Mutants of a minibinder against a cupin type-2 domain-containing protein

The target was a cupin type-2 domain-containing protein from Bacteria candidate phyla.

Target sequence: MSIQKISQKEAVNHNTEAYDGWFYQFPNIDNGRSIIYAEVTGDHGQRVIGDKPRFYFIIDGEGEFTVNGDKTIGKAGDVIIIPPNATYSYFATKPVLKLVLFMDLIDLSKLPPSKK

Starting minibinder sequence: GKTLEEVKAELKEAVAASSKATEEAKQALYSLIDGKSLDQLIEWLYWEVFDVSDDLRPIFFEGYQDLEAEKERLAQ

Computed backbone of the complex, before any changes:
Amino acid sequence: MSIQKISQKEAVNHNTEAYDGWFYQFPNIDNGRSIIYAEVTGDHGQRVIGDKPRFYFIIDGEGEFTVNGDKTIGKAGDVIIIPPNATYSYFATKPVLKLVLFMDLIDLSKLPPSKK
Amino acid sequence: GKTLEEVKAELKEAVAASSKATEEAKQALYSLIDGKSLDQLIEWLYWEVFDVSDDLRPIFFEGYQDLEAEKERLAQ
Repeated sequence: MSIQKISQKEAVNHNTEAYDGWFYQFPNIDNGRSIIYAEVTGDHGQRVIGDKPRFYFIIDGEGEFTVNGDKTIGKAGDVIIIPPNATYSYFATKPVLKLVLFMDLIDLSKLPPSKK
Repeated sequence: GKTLEEVKAELKEAVAASSKATEEAKQALYSLIDGKSLDQLIEWLYWEVFDVSDDLRPIFFEGYQDLEAEKERLAQ
């Protein structure tokens, strides 16, 4: 088997005014995984995640993360861990907040269309 | 079509029936759903469908679609 590469052109782009994300999907590896590169300029809003953890690796800029009520600042080189079933939010405190998110596979057919 | 209150009730019913969500996560979801206007719930569901557990995602996506349709109907 040759080396596998997913270029950014092949990733699914999903964006809004405050968020620009590229979804790299690995359906046939380790029960399915996703990597998302995102550029965030605003508030990502409060969410409740499912039964799998998420890992946010901060590339550039800064964001304030709130995870189950606890706050921290994510800076370049940091990893913020969102435990299963957590309520969390974050927003860019020093935009553009650039990050890589590691998570489980998402069924992209069940997502709303991108907004500009 | 479905009204805002009908969609909220359906979302909460699905949350209550979930075998994957913890009770803490369910309580957070109830609070987030209950506190929103039509526009706020549409905006929140837009993103929550990315995050919510797999068993809830299809129902949350359908709720998003139902509210978009209700908003369009009310604008006529």

All structures and outcomes described here were predicted by computation, and none was measured in an experiment.

The first mutant, T22D+Y46R+E48Q, ranked better than the starting design and became the running best. Binder D22, in a loop, kept threonine's backbone hydrogen bond and packing with target N85, and binder K20 gained a backbone hydrogen bond to the same residue. In helix 3, binder Q48 bonded to the backbone of target V48 as glutamate had, but without the charge. Binder R46 lost tyrosine's contacts with target H14 and T16 and put a positive charge near target K115, so the gain may have come despite this mutation.

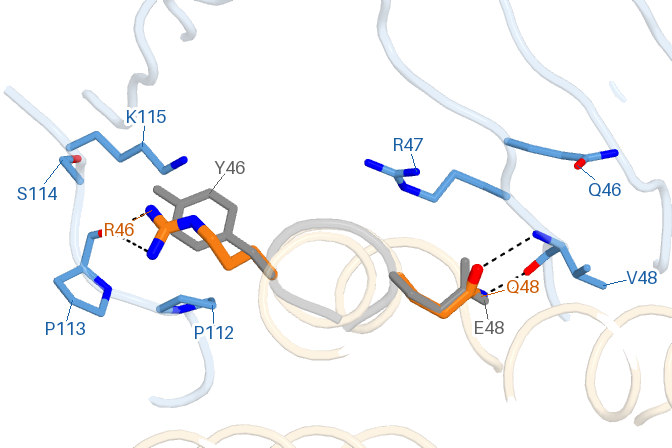
Y46R and E48Q near target Q46 to V48 and P112 to K115, with old side chains gray, new ones orange and target residues blue. Dashes in these pictures mark polar contacts in a single prediction; only those that persist from model to model count as bonds in the text.

E43F+F50S+Y64W was far inferior to the running best by the score. Binder F50, in helix 3, had rested against target H14, F23, I106 and L111 and made a backbone hydrogen bond to target R54, whereas the small, polar serine only grazed this largely nonpolar patch. Binder F43 lost the salt bridge to target K115, and binder W64 lost the contact with target P112.

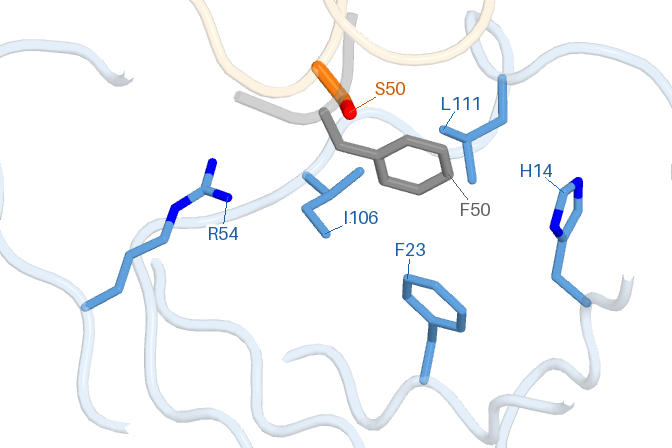
F50S beside target H14, F23, R54, I106 and L111.

Computed binding went down sharply with R46Q+V49E. The binder could not be placed reliably, so its new contacts were unknown. Both original helix 3 residues had lain against target P112, and a charged glutamate was probably a poor substitute for valine beside that nonpolar ring.

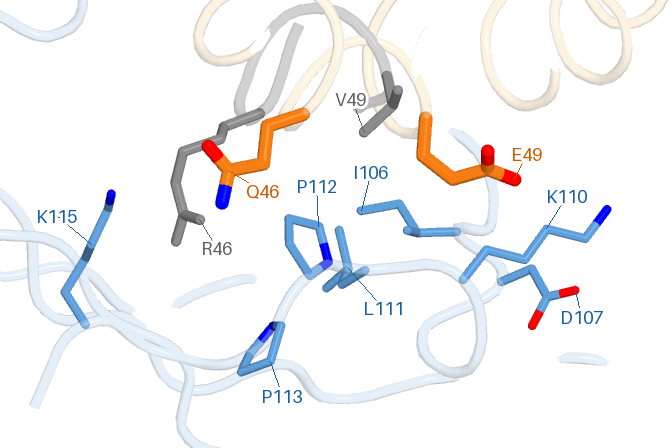
R46Q and V49E with target I106, K110 to P113 and K115.

Q48W+F50Y+F61E ranked far worse and yielded no dependable model of the complex. Tryptophan added bulk where the binder had bonded to target V48, tyrosine added a hydroxyl at the nonpolar patch, and glutamate replaced a helix 4 ring that had leaned on target K110 and P112. Any of these could have been responsible.

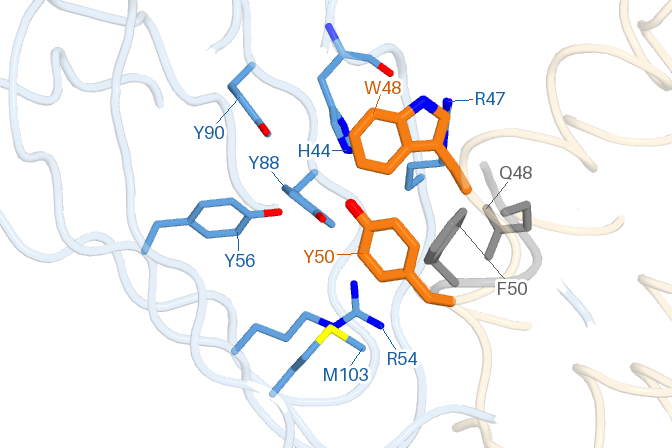
F50Y and Q48W, laid onto the earlier design's pose, with target H44, R47, R54, Y56, Y88, Y90 and M103.

K20Q+R57W+F61Y gave a large predicted loss. Binder Q20 lost lysine's contacts with target D51 and N85, and the hydrogen bond from binder D22 and packing from binder A25 to N85 also disappeared, suggesting that this whole edge had loosened. In helix 4, binder W57 met target K110 instead of I106, while binder Y61 left target P112 and only brushed K110.

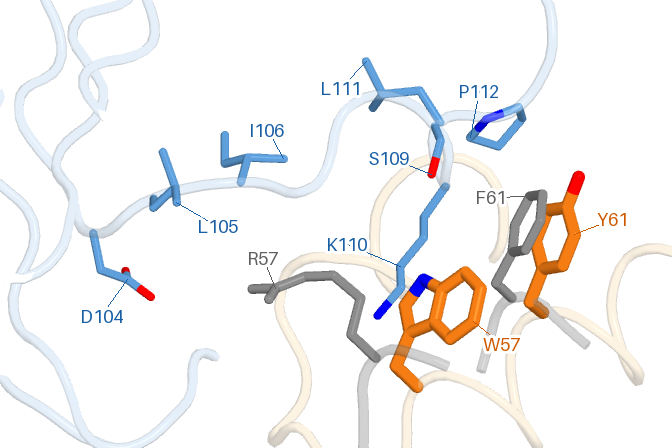
F61Y and R57W near target D104 to I106 and S109 to P112.

With V49D+F50V+D51Y, computed binding fell steeply, and the binding geometry became uncertain. Binder D51, in helix 3, had formed salt bridges with target R47 and R54, which neutral tyrosine could not replace. The other mutations put a charge at one nonpolar contact and shrank its neighbor, leaving several plausible causes.

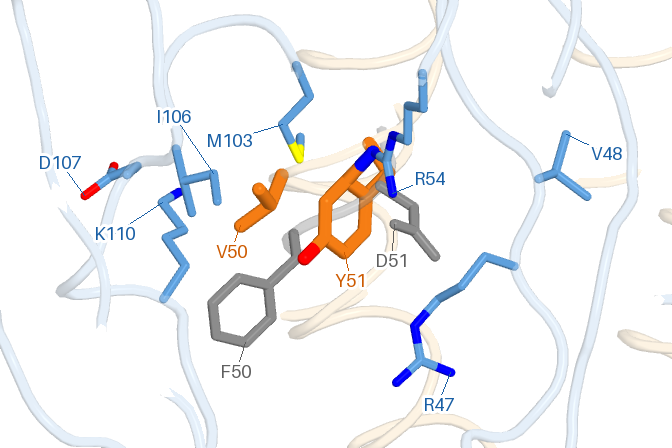
D51Y and F50V with target R47, V48, R54, M103 and I106.

A25T+L29W+F50I proved far inferior by the score, with no trustworthy placement on the target. In helix 2, binder A25 and L29 had touched target N85 and V48, respectively. Their larger replacements may not have fitted, and isoleucine may have covered the nonpolar patch less well than a flat aromatic ring.

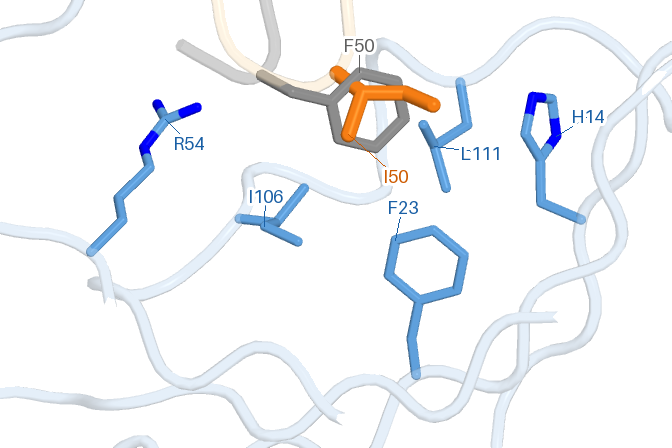
F50I beside target H14, F23, R54, I106 and L111.

V49P+D54T ranked worse. Binder P49 lost valine's contact with target P112, binder F50 shifted from target F23 toward K110 and P112, and binder K20 lost its contacts. Proline, which lacks a backbone NH, may have distorted helix 3. Removing the binder's negative charge near target D104, and gaining a salt bridge to that residue from binder R57, did not compensate.

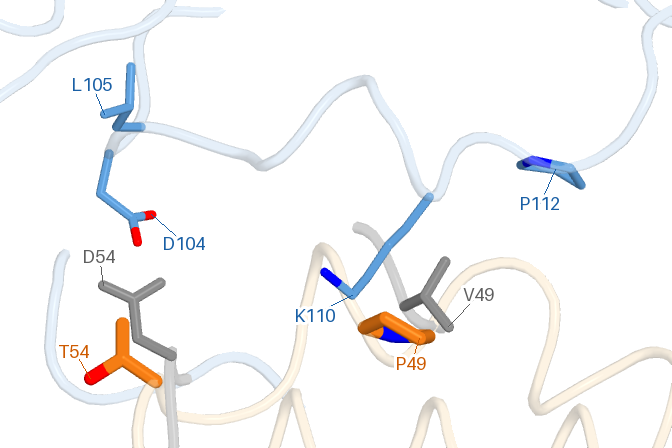
V49P and D54T near target D104, L105, K110 and P112.

R46Y+F61L brought a predicted gain and became the running best, with T22D and E48Q retained. The restored binder Y46 hydrogen-bonded to target H14 and to the backbone of target N15, P113 and K115, while also packing against T16 and P112. Binder L61 kept phenylalanine's contacts with target K110 and P112, although binder E43 lost its salt bridge to target K115. Trading a repelled positive charge for a ring that both packed and bonded was a plausible explanation, but the two mutations were not tested separately.

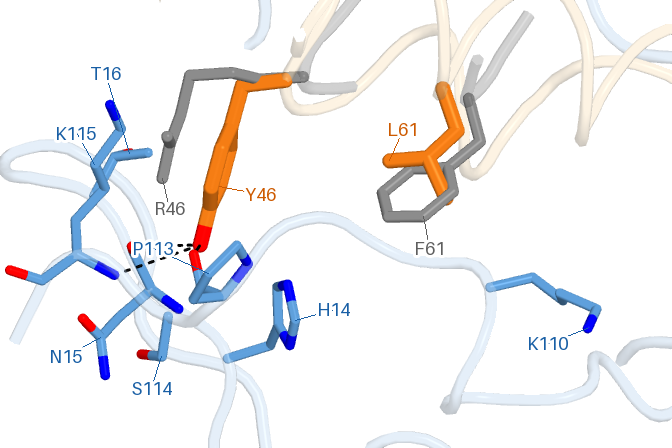
R46Y and F61L with target H14 to T16, K110 and P113 to K115.

Against this new running best, K20S+F50D ranked far worse. Binder D50 kept the backbone hydrogen bond to target R54 and the contact with L111, but no longer packed against target F23, M103 or I106. A short, charged side chain appeared ill suited to that surface. Binder S20 also scarcely reached target D51 and N85, which lysine had engaged.

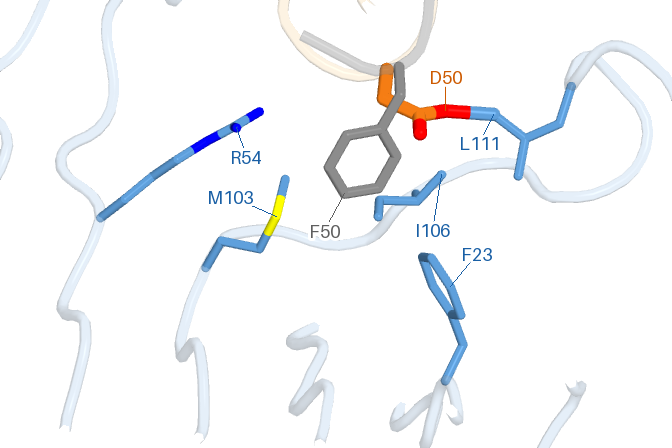
F50D beside target F23, R54, M103, I106 and L111.

K20Y+Y46I lowered computed binding greatly. Binder I46 touched only target P112, with none of tyrosine's hydrogen bonds, and binder D22 and F50 lost their backbone bonds to the target. Binder Y20 spread over target V48, I49, G50 and N85 and bonded to the I49 backbone, but these contacts evidently did not offset the losses.

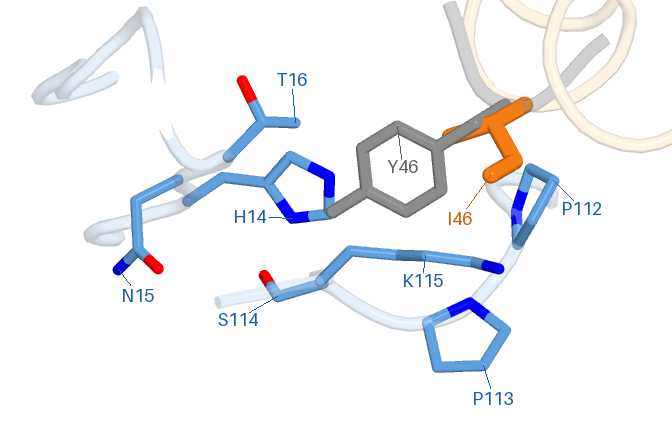
Y46I with target H14 to T16 and P112 to K115.

D22V+A25R+L32F produced a large predicted loss, and no bound arrangement could be trusted. Binder D22 and A25 had both sat against target N85, where a long arginine may have lacked room. Phenylalanine also enlarged the binder's helix 2 residue facing target Q46.

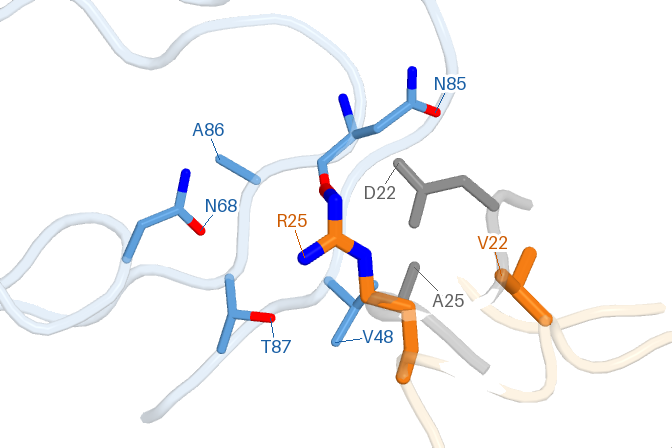
A25R and D22V near target V48, N68 and N85 to T87.

By the score, L29Q+V49F was far inferior. The complex was too uncertain for its contacts to be read. Glutamine may have weakened the nonpolar contact with target V48, and phenylalanine may have been too large for the space valine had occupied against target L111 and P112.

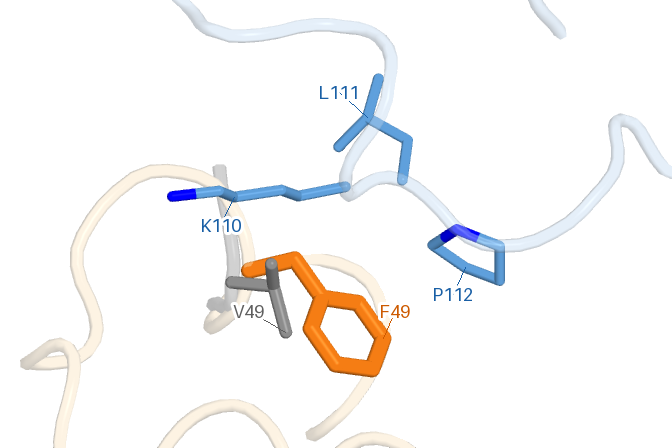
V49F beside target K110, L111 and P112.

F50I+L61R+Y64K ranked far worse. Binder I50 still reached target I106 and L111 but not F23, R54 or M103, suggesting that this position needed reach and shape as well as hydrophobicity. Binder R61 left target P112 and set a positive charge beside target K110, while binder K64 lost tyrosine's contacts with target P112 and K115. Binder K20 and Y46 lost hydrogen bonds as well.

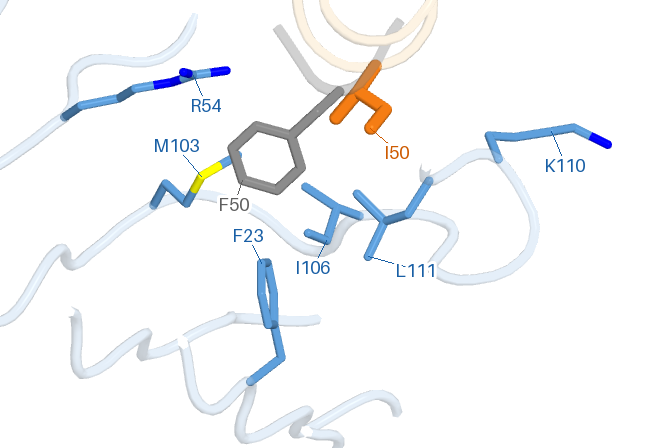
F50I with target F23, R54, M103, I106, K110 and L111.

Computed binding dropped sharply for L32Q+D51S+E68D, which had no well-defined position on the target. Serine could not reproduce the salt bridges from binder D51 to target R47 and R54, a likely cause though not an isolated one. Binder L32 had packed against target Q46, whereas binder E68, in helix 4, had only skimmed target K115.

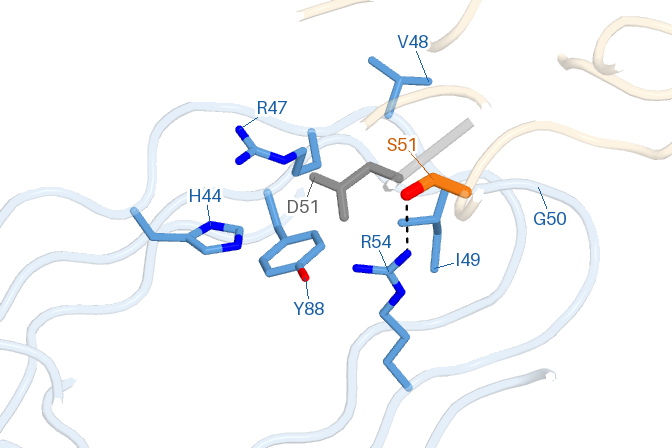
D51S near target H44, R47 to G50, R54 and Y88.

T3D+L32I+L61F was inferior by the score. Binder loop position 3 made no lasting target contact before or after, and binder I32 still met target Q46. Binder F61 touched target K110 and L111 rather than K110 and P112, and binder F50 stopped packing against target R54 and M103. These small shifts were compatible with a preference for leucine at position 61 but did not clearly explain the result.

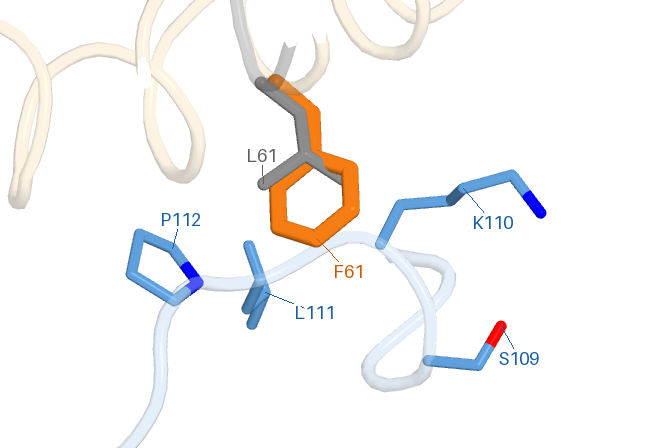
L61F beside target S109 to P112.

L32R+D51E resulted in a predicted loss. Binder E51 kept the salt bridge to target R54 and the backbone bond to G50, and added a hydrogen bond to target Y88, but lost the salt bridge to target R47. Binder R32 gained a hydrogen bond to target Q46, while binder K20 and Y46 lost theirs to target N85 and N15, respectively. The shorter aspartate may have been better placed to pair with both target arginines.

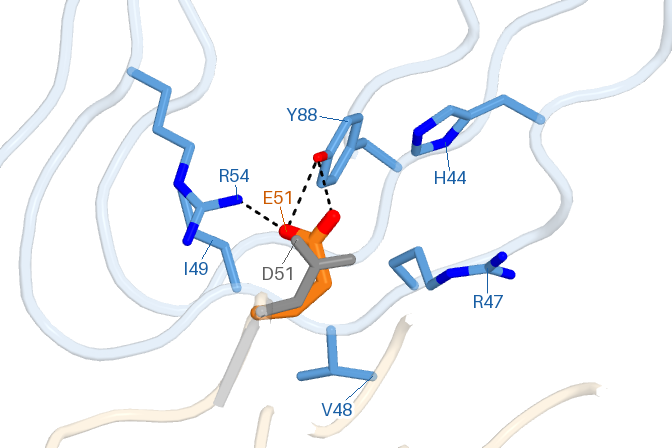
D51E with target H44, R47 to I49, R54 and Y88.

A25G+R57S ranked far worse, and the binder's placement was left in doubt. Glycine removed the methyl group facing target N85 and may have destabilized helix 2. Serine was probably too short to replace the packing of binder R57 against target I106 and K110.

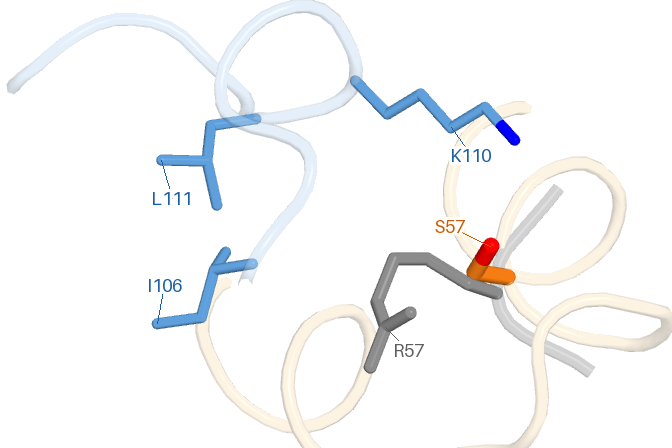
R57S near target I106, K110 and L111.

The best design overall was the one produced by R46Y+F61L. Because position 46 had returned to tyrosine, it differed from the start by T22D+E48Q+F61L. It ranked far better than the starting design, and its interface was predicted with confidence.

Final sequence: GKTLEEVKAELKEAVAASSKADEEAKQALYSLIDGKSLDQLIEWLYWQVFDVSDDLRPIFLEGYQDLEAEKERLAQ

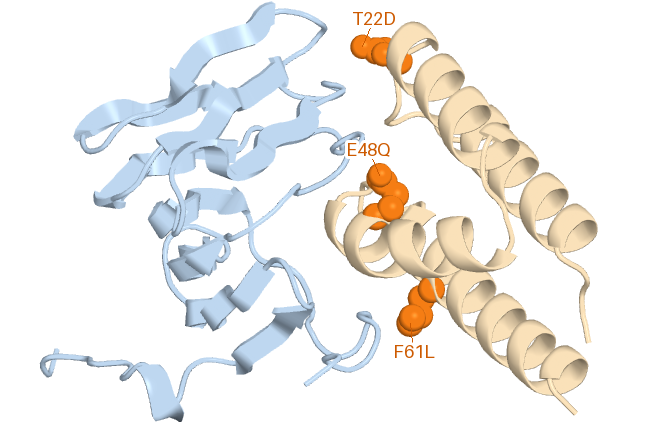
The whole final complex, with the target pale blue, the binder pale orange and the side chains that differ from the start as orange spheres.

Taken together, the predictions favored an interface centered on binder helix 3, although every mutant combined mutations and each positional preference was therefore an inference. They favored tyrosine at binder position 46, to pack and hydrogen-bond between target H14 to T16 and the P112 to K115 loop, and a compact nonpolar valine at 49 against target L111 and P112. Phenylalanine at binder position 50 suited the patch formed by target F23, M103, I106 and L111, and aspartate at 51 paired with both target R47 and R54. Binder Q48 and W44 bonded to the target backbone, and binder W47 lay against target H14, T16, Y19 and R47, though neither tryptophan was varied.

Around this core, the predictions favored binder K20, D22 and a small A25 near target N85, and leucines at binder positions 29 and 32 against target V48 and Q46. In helix 4 they favored a long R57, a nonpolar L61 and an aromatic Y64 along target I106, K110 and P112. They disfavored mutants that replaced binder F50 or D51, even conservatively, put isoleucine at 46, placed charge, proline or a large ring at 49, or charged position 61. New contacts at the edges did not rescue predicted binding when the central ones were lost.